User: The target is phosphoribosyl-AMP cyclohydrolase.

Target sequence: MTTHIDLDFSKGNGLVSAIAQDANSKEVLMCAFMNREAFETTLATGYAHYYSRSRDSLWKKGESSGHLQKIREIRVDCDQDCVLMLVEQTGVACHTGRRSCFYRRAVNTEELDFLDQDKTPGDTSEKA

Starting binder: GPLNFNKAFQARQFALLFKRKYEEIMNSNLSEKEKEKKLKKAVKFIVKDMKDIKLLEGLDVKKFEKKFLKKAKKGAKAGMDLLLKVGKRFQ

Structure prediction before any mutation:
Amino acid sequence: MTTHIDLDFSKGNGLVSAIAQDANSKEVLMCAFMNREAFETTLATGYAHYYSRSRDSLWKKGESSGHLQKIREIRVDCDQDCVLMLVEQTGVACHTGRRSCFYRRAVNTEELDFLDQDKTPGDTSEKA
Amino acid sequence: GPLNFNKAFQARQFALLFKRKYEEIMNSNLSEKEKEKKLKKAVKFIVKDMKDIKLLEGLDVKKFEKKFLKKAKKGAKAGMDLLLKVGKRFQ
């Protein structure tokens, strides 16, 4: 069965936001962008593909590292300009070697701190 | 529920992706030579992606690519029909 998804690429100059979330742990892994081709290729292959504005090119997440993001589910936000992808993440999602790209926390308007998780050594203020 | 990424479904998505890419190329202001060049590139990428997910197992990939390009040059429907036929192997 094929399900037609009508995303709104116009508000983002041909792009929608794309959030990858671990399908099992529910950890938010990364945020990037998709043009229409990236979205269609993601559906066709079952693996996350994104669009890089700086490189003006499609890229398959994890193609070189093997840290692929296999799609389990795709959800669309209320304005249809953002997708949430529940993925099976092989390895790590961040090029820093961290599972998630969201490894820093804002502590005020000028400073970031590391989260207290398996990452580069250093103090992280984890005050829940 | 979640999307079902069986191989028949994936073949249909490749057919739809090809149709949209074909229309994008043919509706452009490019010369006929540039349109043909872009079409060949699109065919190569689709074939590579289909191979990578084992949608073309049991087929000669180079021979399939040449056949797909030949069909694509005839039009969107001919190219789509070939891709849909790949999916029928899994139904």
């Amino acid at each position: 069965m094929t399900t037609h998804i009508d995303l709104d690429f116009s508000k983002g100059n041909g792009l929608v936001s794309a959030i990858a979330q671990d399908a099992n742990s529910k950890e938010v892994l990364m945020c990037a962008f998709m043009n229409r081709e990236a979205f269609e290729t993601t559906l066709a292959t079952g693996y996350a593909h994104y669009y890089s504005r700086s490189r003006d090119s499609l890229w398959k997440k994890g193609e070189s590292s093997g840290h692929l993001q296999k799609i389990r589910e795709i959800r669309v936000d209320c304005d249809q300009d953002c997708v949430l992808m529940l993925v099976e993440q092989t390895g790590v999602a961040c090029h820093t070697g961290r599972r998630s790209c969201f490894y820093r926390r804002a502590v005020n308007t000028e400073e970031l701190d590391f989260l207290d998780q398996d990452k580069t050594p250093g103090d992280t203020s984890e005050k829940a | 529920g979640p999307l079902n990424f069986n191989k028949a479904f994936q073949a249909r998505q490749f057919a739809l992706l090809f149709k949209r890419k074909y229309e994008e190329i043919m509706n452009s202001n490019l010369s006929e030579k540039e349109k043909e060049k872009k079409l060949k590139k699109a065919v190569k990428f689709i074939v590579k992606d289909m191979k990578d997910i084992k949608l073309l197992e049991g087929l000669d990939v180079k021979k399939f690519e040449k056949k797909f390009l030949k069909k694509a040059k005839k039009g969107a429907k001919a190219g789509m029909d070939l891709l849909l036929k790949v999916g029928k192997r899994f139904q």

All structures and binding effects here come from computation rather than experiment.

What happens when the binder takes the swaps F9->Y, R20->E and D49->E?

Advisor: Computed binding goes down. In the starting binder, F9 grazes target L43, R20 forms a salt bridge with target E40, and D49 rests on target T45. The variant has no reliable placement. A glutamate facing target E40 may be repelled, but no swap can be blamed individually. The starting binder remains the parent sequence, the one on which the next variant builds.

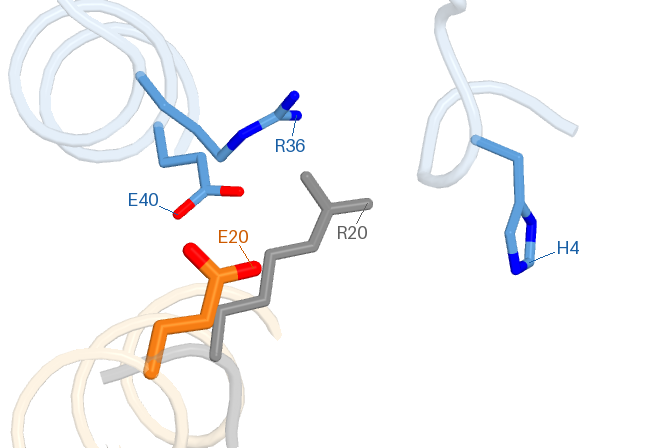
Binder swap R20->E is shown near target H4, R36 and E40, with the old side chain gray, the new one orange and target residues blue. These views use one predicted model apiece and draw its polar contacts as dashes; only those that persist from model to model count as bonds in the text.

User: What about L17->K on its own?

Advisor: It is predicted to destabilize the complex severely. Binder L17 lies against target E40 and T41, and with lysine there is no convincing bound arrangement. Although lysine could in principle pair with the glutamate, this spot seems to need leucine's nonpolar packing.

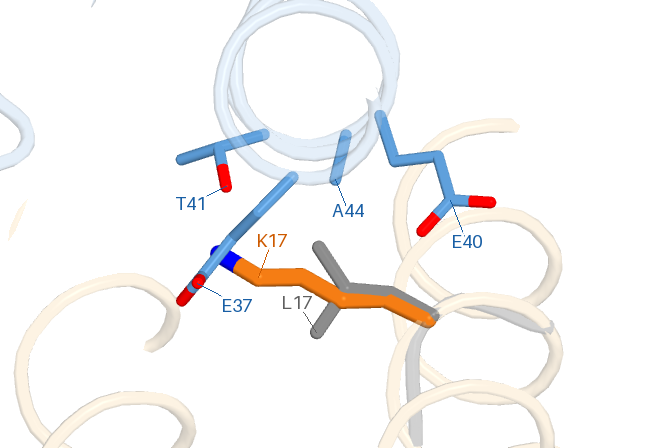
L17->K is overlaid on the parent's pose, beside target E37, E40, T41 and A44.

User: How does R20->T fare?

Advisor: This variant is a better predicted binder and becomes the parent sequence. Binder R20 pairs with target E40 but also brings its positive charge close to target R36. Threonine still touches both and hydrogen bonds to E40, so it probably removes the repulsion while keeping a polar link.

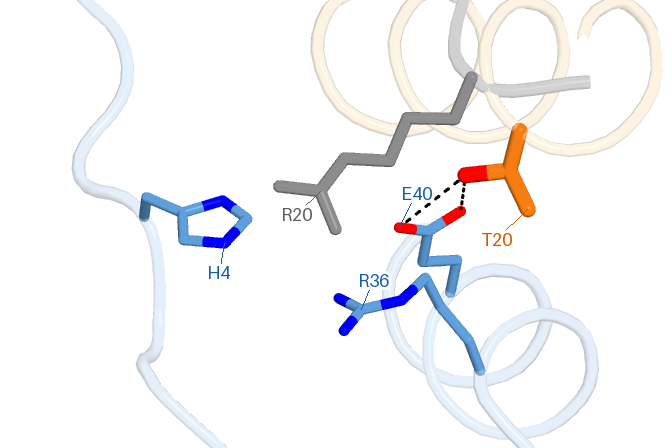
R20->T appears with target H4, R36 and E40.

User: Suppose L16->I, T20->S and D49->F come together.

Advisor: Computed binding is about level, and the parent sequence stays. Binder I16 only brushes target E40, while S20 keeps the hydrogen bond but loses threonine's packing. In the binder's second helix, F49 reaches target T41, T45 and H49, and binder F45 meets target L58. In the first, F14 and L17 lose contact with target T45 and T41, respectively. The gains and losses may cancel.

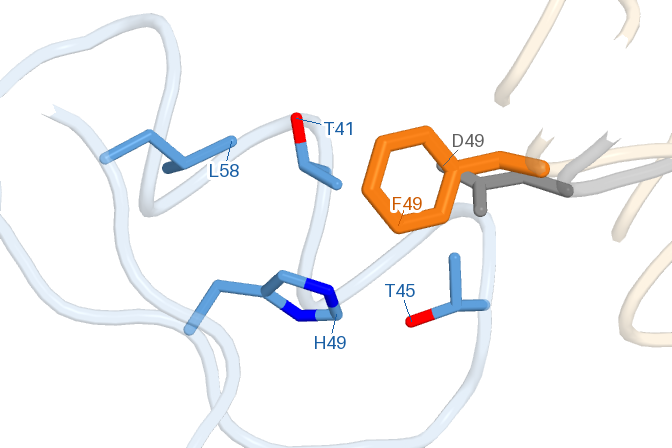
D49->F is drawn among target T41, T45, H49 and L58.

User: What do F5->G, Q10->D and R12->Y do?

Advisor: Together they are predicted to be very harmful. In the parent sequence, loop residue F5 nestles against target L43, G46 and I71, Q10 hydrogen bonds to the target backbone at A44 and T45, and R12 skims target T2. The variant cannot be placed with confidence. Losing the ring or the amide could account for that, though their effects are not separated here.

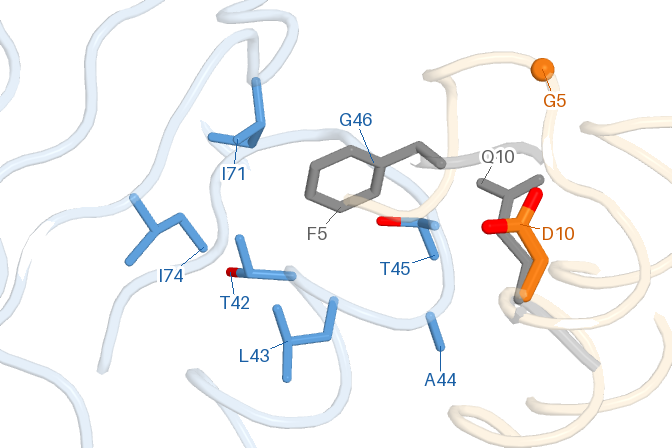
Q10->D and F5->G are superimposed on the parent's pose, near target L43, A44, T45, G46 and I71.

User: And Q13->R with L16->I and E24->F?

Advisor: Computed binding drops sharply, leaving no dependable pose. Along the parent's first helix, Q13 sits against target L43 and A44, L16 makes only glancing contact, and E24 lies near the similarly charged target E37. Arginine may fit poorly against that nonpolar pair, but the other swaps could contribute.

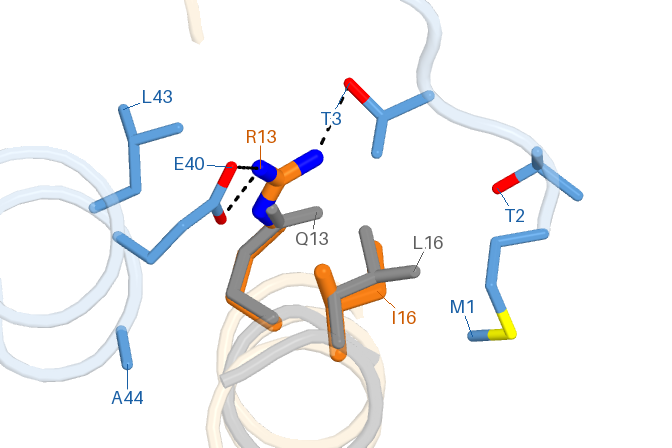
Q13->R and L16->I are shown with target M1, T2, T3, E40, L43 and A44.

User: What is the effect of R12->V?

Advisor: It gives a poorer predicted binder. Binder R12 just reaches target T2, whereas valine has no lasting target contact and binder L16 settles against T2. These small shifts do not clearly explain the loss.

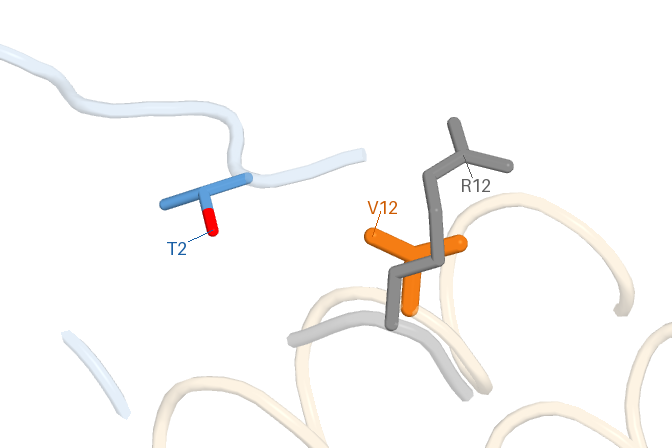
R12->V is pictured beside target T2.

User: How about K21->R?

Advisor: The swap is predicted to be harmful. Either residue in the binder's first helix forms a salt bridge with target E37, and arginine also packs against it. The contacts offer no explanation, but keeping the charge evidently does not guarantee the same result.

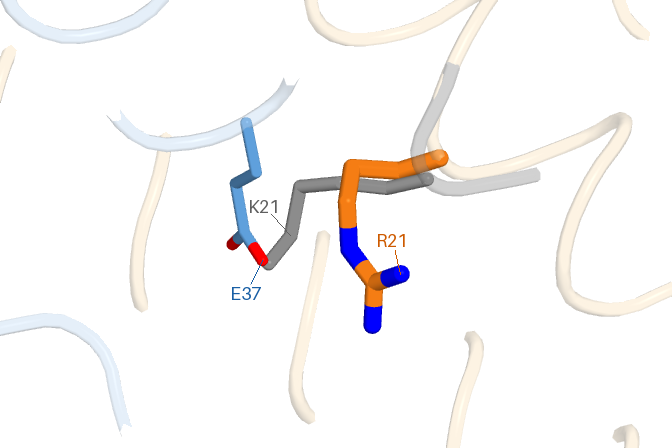
K21->R is shown with target E37.

User: What follows from Q13->V?

Advisor: Computed binding falls steeply. Binder Q13 contacts target L43 and A44, while the valine variant has no well-defined position on the target. Valine is shorter and branches next to the backbone, so it may fail to reach those residues or may strain the helix.

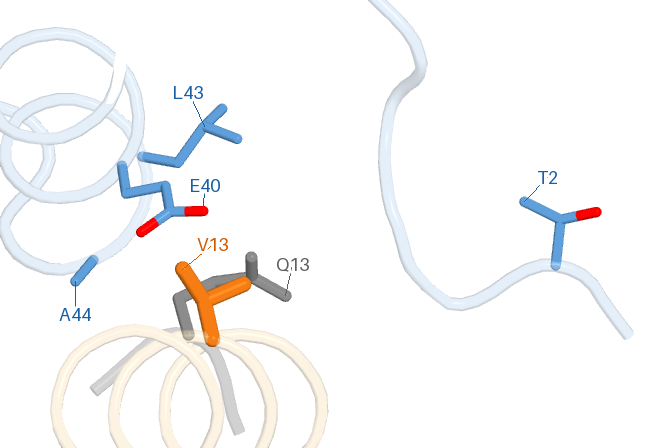
Q13->V appears near target T2, E40, L43 and A44.

User: And Q13->M?

Advisor: This is predicted to stabilize the complex, and it enters the parent sequence. Methionine keeps the contacts with target L43 and A44, while binder R12 now packs against target M1 and binder L16 against target E40. A flexible, unbranched chain plausibly supplies glutamine's reach with a better match to this nonpolar patch.

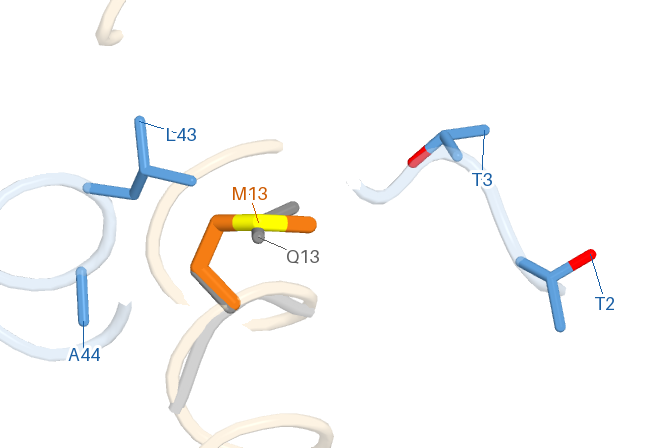
Q13->M appears near target T2, T3, L43 and A44.

User: Where does L16->K lead?

Advisor: To a much poorer predicted binder. Both leucine and lysine lie against target E40, and no salt bridge appears despite lysine's opposite charge. The contacts leave the size of this loss unexplained.

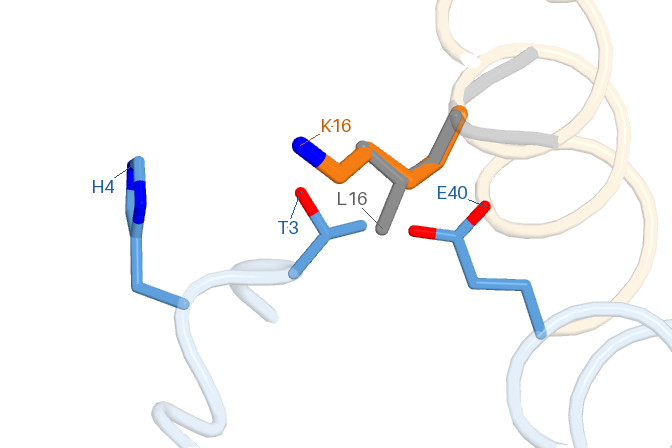
L16->K is drawn with target T3, H4 and E40.

User: What about combining L3->I, D49->L and K74->E?

Advisor: Computed binding goes up, and all three swaps join the parent sequence. Binder I3, in the loop, only grazes target I5 and L43, and position 74 in the binder's third helix has no steady target contact before or after. L49 rests on target T45 as aspartate does, and binder F45 gains contact with target L58. Leucine may suit the threonine's methyl group better than a charged side chain does, but no variant isolates that swap.

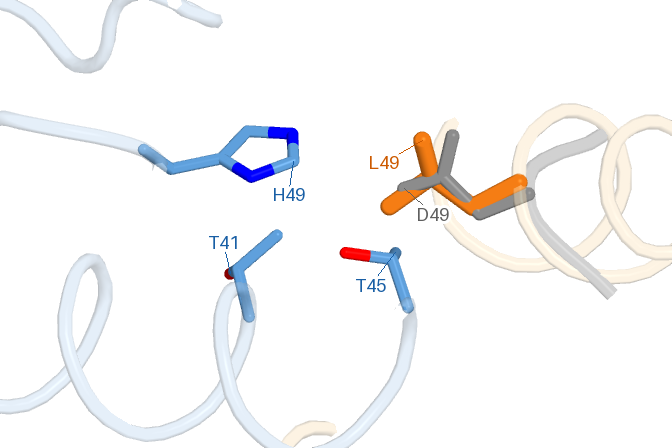
D49->L is shown beside target T41, T45 and H49.

User: How does F5->L turn out?

Advisor: It is predicted to destabilize the complex. The binder's phenylalanine covers target L43, G46 and I71, whereas leucine only skims the first two. Being hydrophobic seems insufficient without the ring's size and shape.

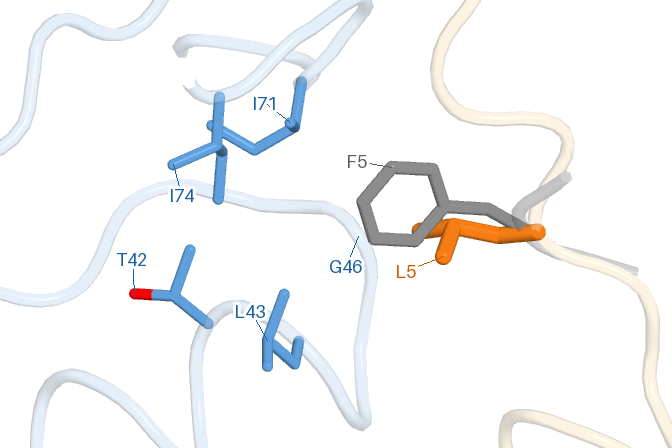
F5->L is pictured among target T42, L43, G46, I71 and I74.

User: What does P2->Q do?

Advisor: Computed binding goes down. Both residues lean on target E73, so the contacts give no clear reason. Proline's rigidity may help hold the binder's opening loop in shape.

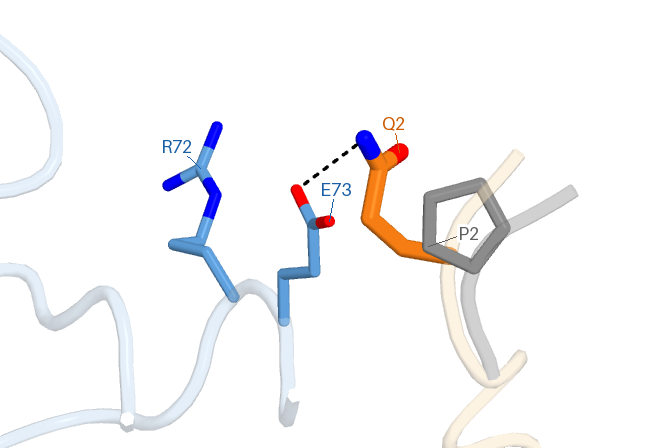
P2->Q appears beside target R72 and E73.

User: And L16->N?

Advisor: It is predicted to be harmless, though without a gain, so the parent sequence keeps leucine. Binder L16 packs against target T3 and E40, while asparagine merely brushes E40. That packing appears dispensable.

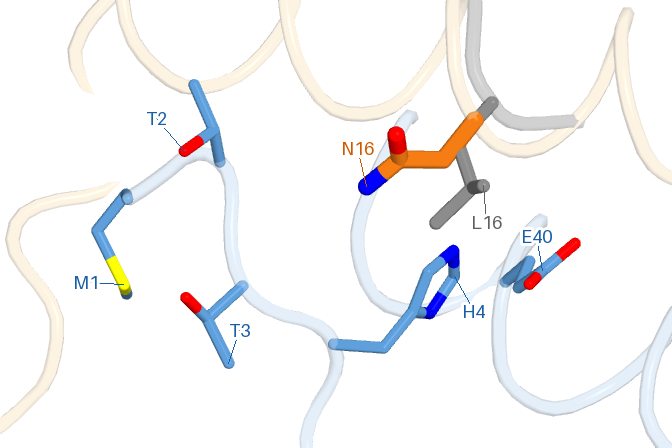
L16->N is drawn with target M1, T2, T3, H4 and E40.

User: What happens with F9->L, K48->Y and I53->M?

Advisor: The variant is a far poorer predicted binder, with no trustworthy bound pose. In the parent sequence, F9 and K48 lightly touch target L43 and E63, respectively, and I53 sits on target T45. These modest contacts do not reveal which swap is responsible.

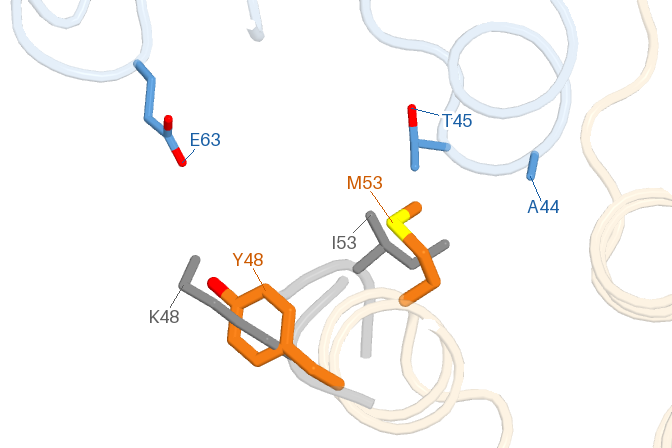
I53->M and K48->Y are shown with target A44, T45 and E63.

User: How does F5->R compare with the parent sequence?

Advisor: It is predicted to be very harmful. Arginine hydrogen bonds to the backbone of target I71 but gives up the ring's packing. Binder I3 gains contact with target I71 and I74, yet binder P2 leaves target E73 and binder Q10 loses its hydrogen bond to target T45. As with leucine, the likely cost is the missing aromatic ring, here compounded by a charge on a nonpolar patch.

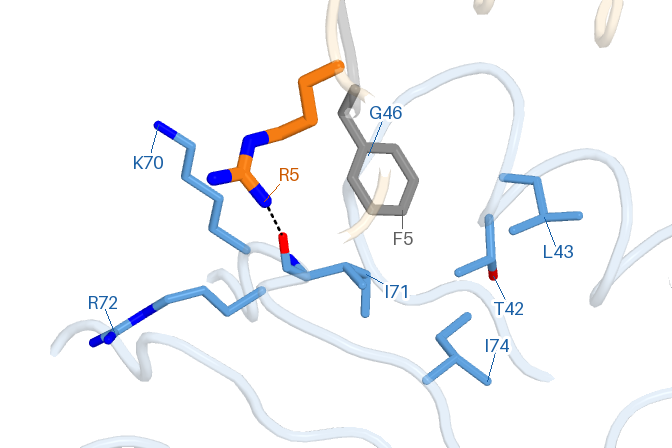
F5->R is pictured near target L43, G46, K70, I71, R72 and I74.

User: What about L16->S?

Advisor: Computed binding is essentially unchanged, and the swap is not carried forward. Serine trades packing against target T3 and E40 for a hydrogen bond to E40. Binder F9 gains contact with target L43, while binder I53 loses it with target T45. As asparagine also suggests, a small neutral side chain seems acceptable here.

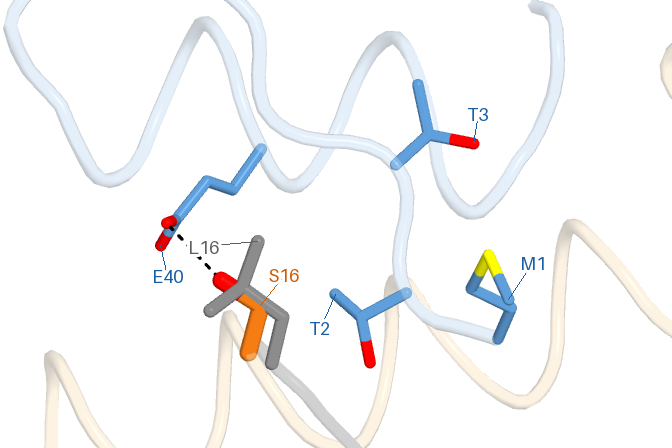
L16->S appears with target M1, T2, T3 and E40.

User: Which design comes out best overall?

Advisor: The one carrying L3->I, Q13->M, R20->T, D49->L and K74->E. It is a far better predicted binder than the starting design, and its interface is modelled with confidence.

Final binder: GPINFNKAFQARMFALLFKTKYEEIMNSNLSEKEKEKKLKKAVKFIVKLMKDIKLLEGLDVKKFEKKFLKKAKEGAKAGMDLLLKVGKRFQ

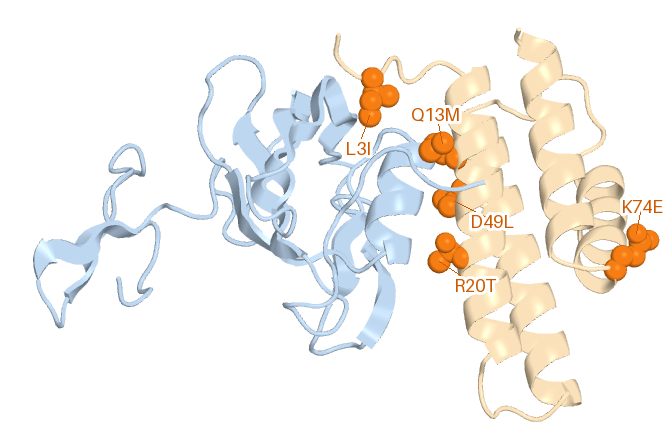
The whole final complex shows the target in pale blue and the binder in pale orange, with side chains that differ from the start as orange spheres.

User: What does this target want from a binder?

Advisor: The predictions favor mostly nonpolar packing along the target helix from E40 to T45, supported by a few polar links. In the binder's loop, they prefer aromatic F5 against target L43, G46 and I71, and proline at position 2. In its first helix, they favor a flexible nonpolar M13 on target L43 and A44, leucine at 17 against target E40 and T41, and a small neutral T20 that hydrogen bonds to target E40 without repelling target R36. Binder K21 is preferred over arginine for pairing with target E37, and R12 over valine near the target's first residues.

Binder Q10 hydrogen bonds to the backbone of target T45, while binder F14, L49 and I53 surround that residue, although their individual contributions are untested. Binder position 16 is more forgiving and accepts leucine, asparagine or serine.

The predictions argue against leucine or arginine at binder position 5, short branched valine at 13, and lysine at 16 or 17, even with a target glutamate close by.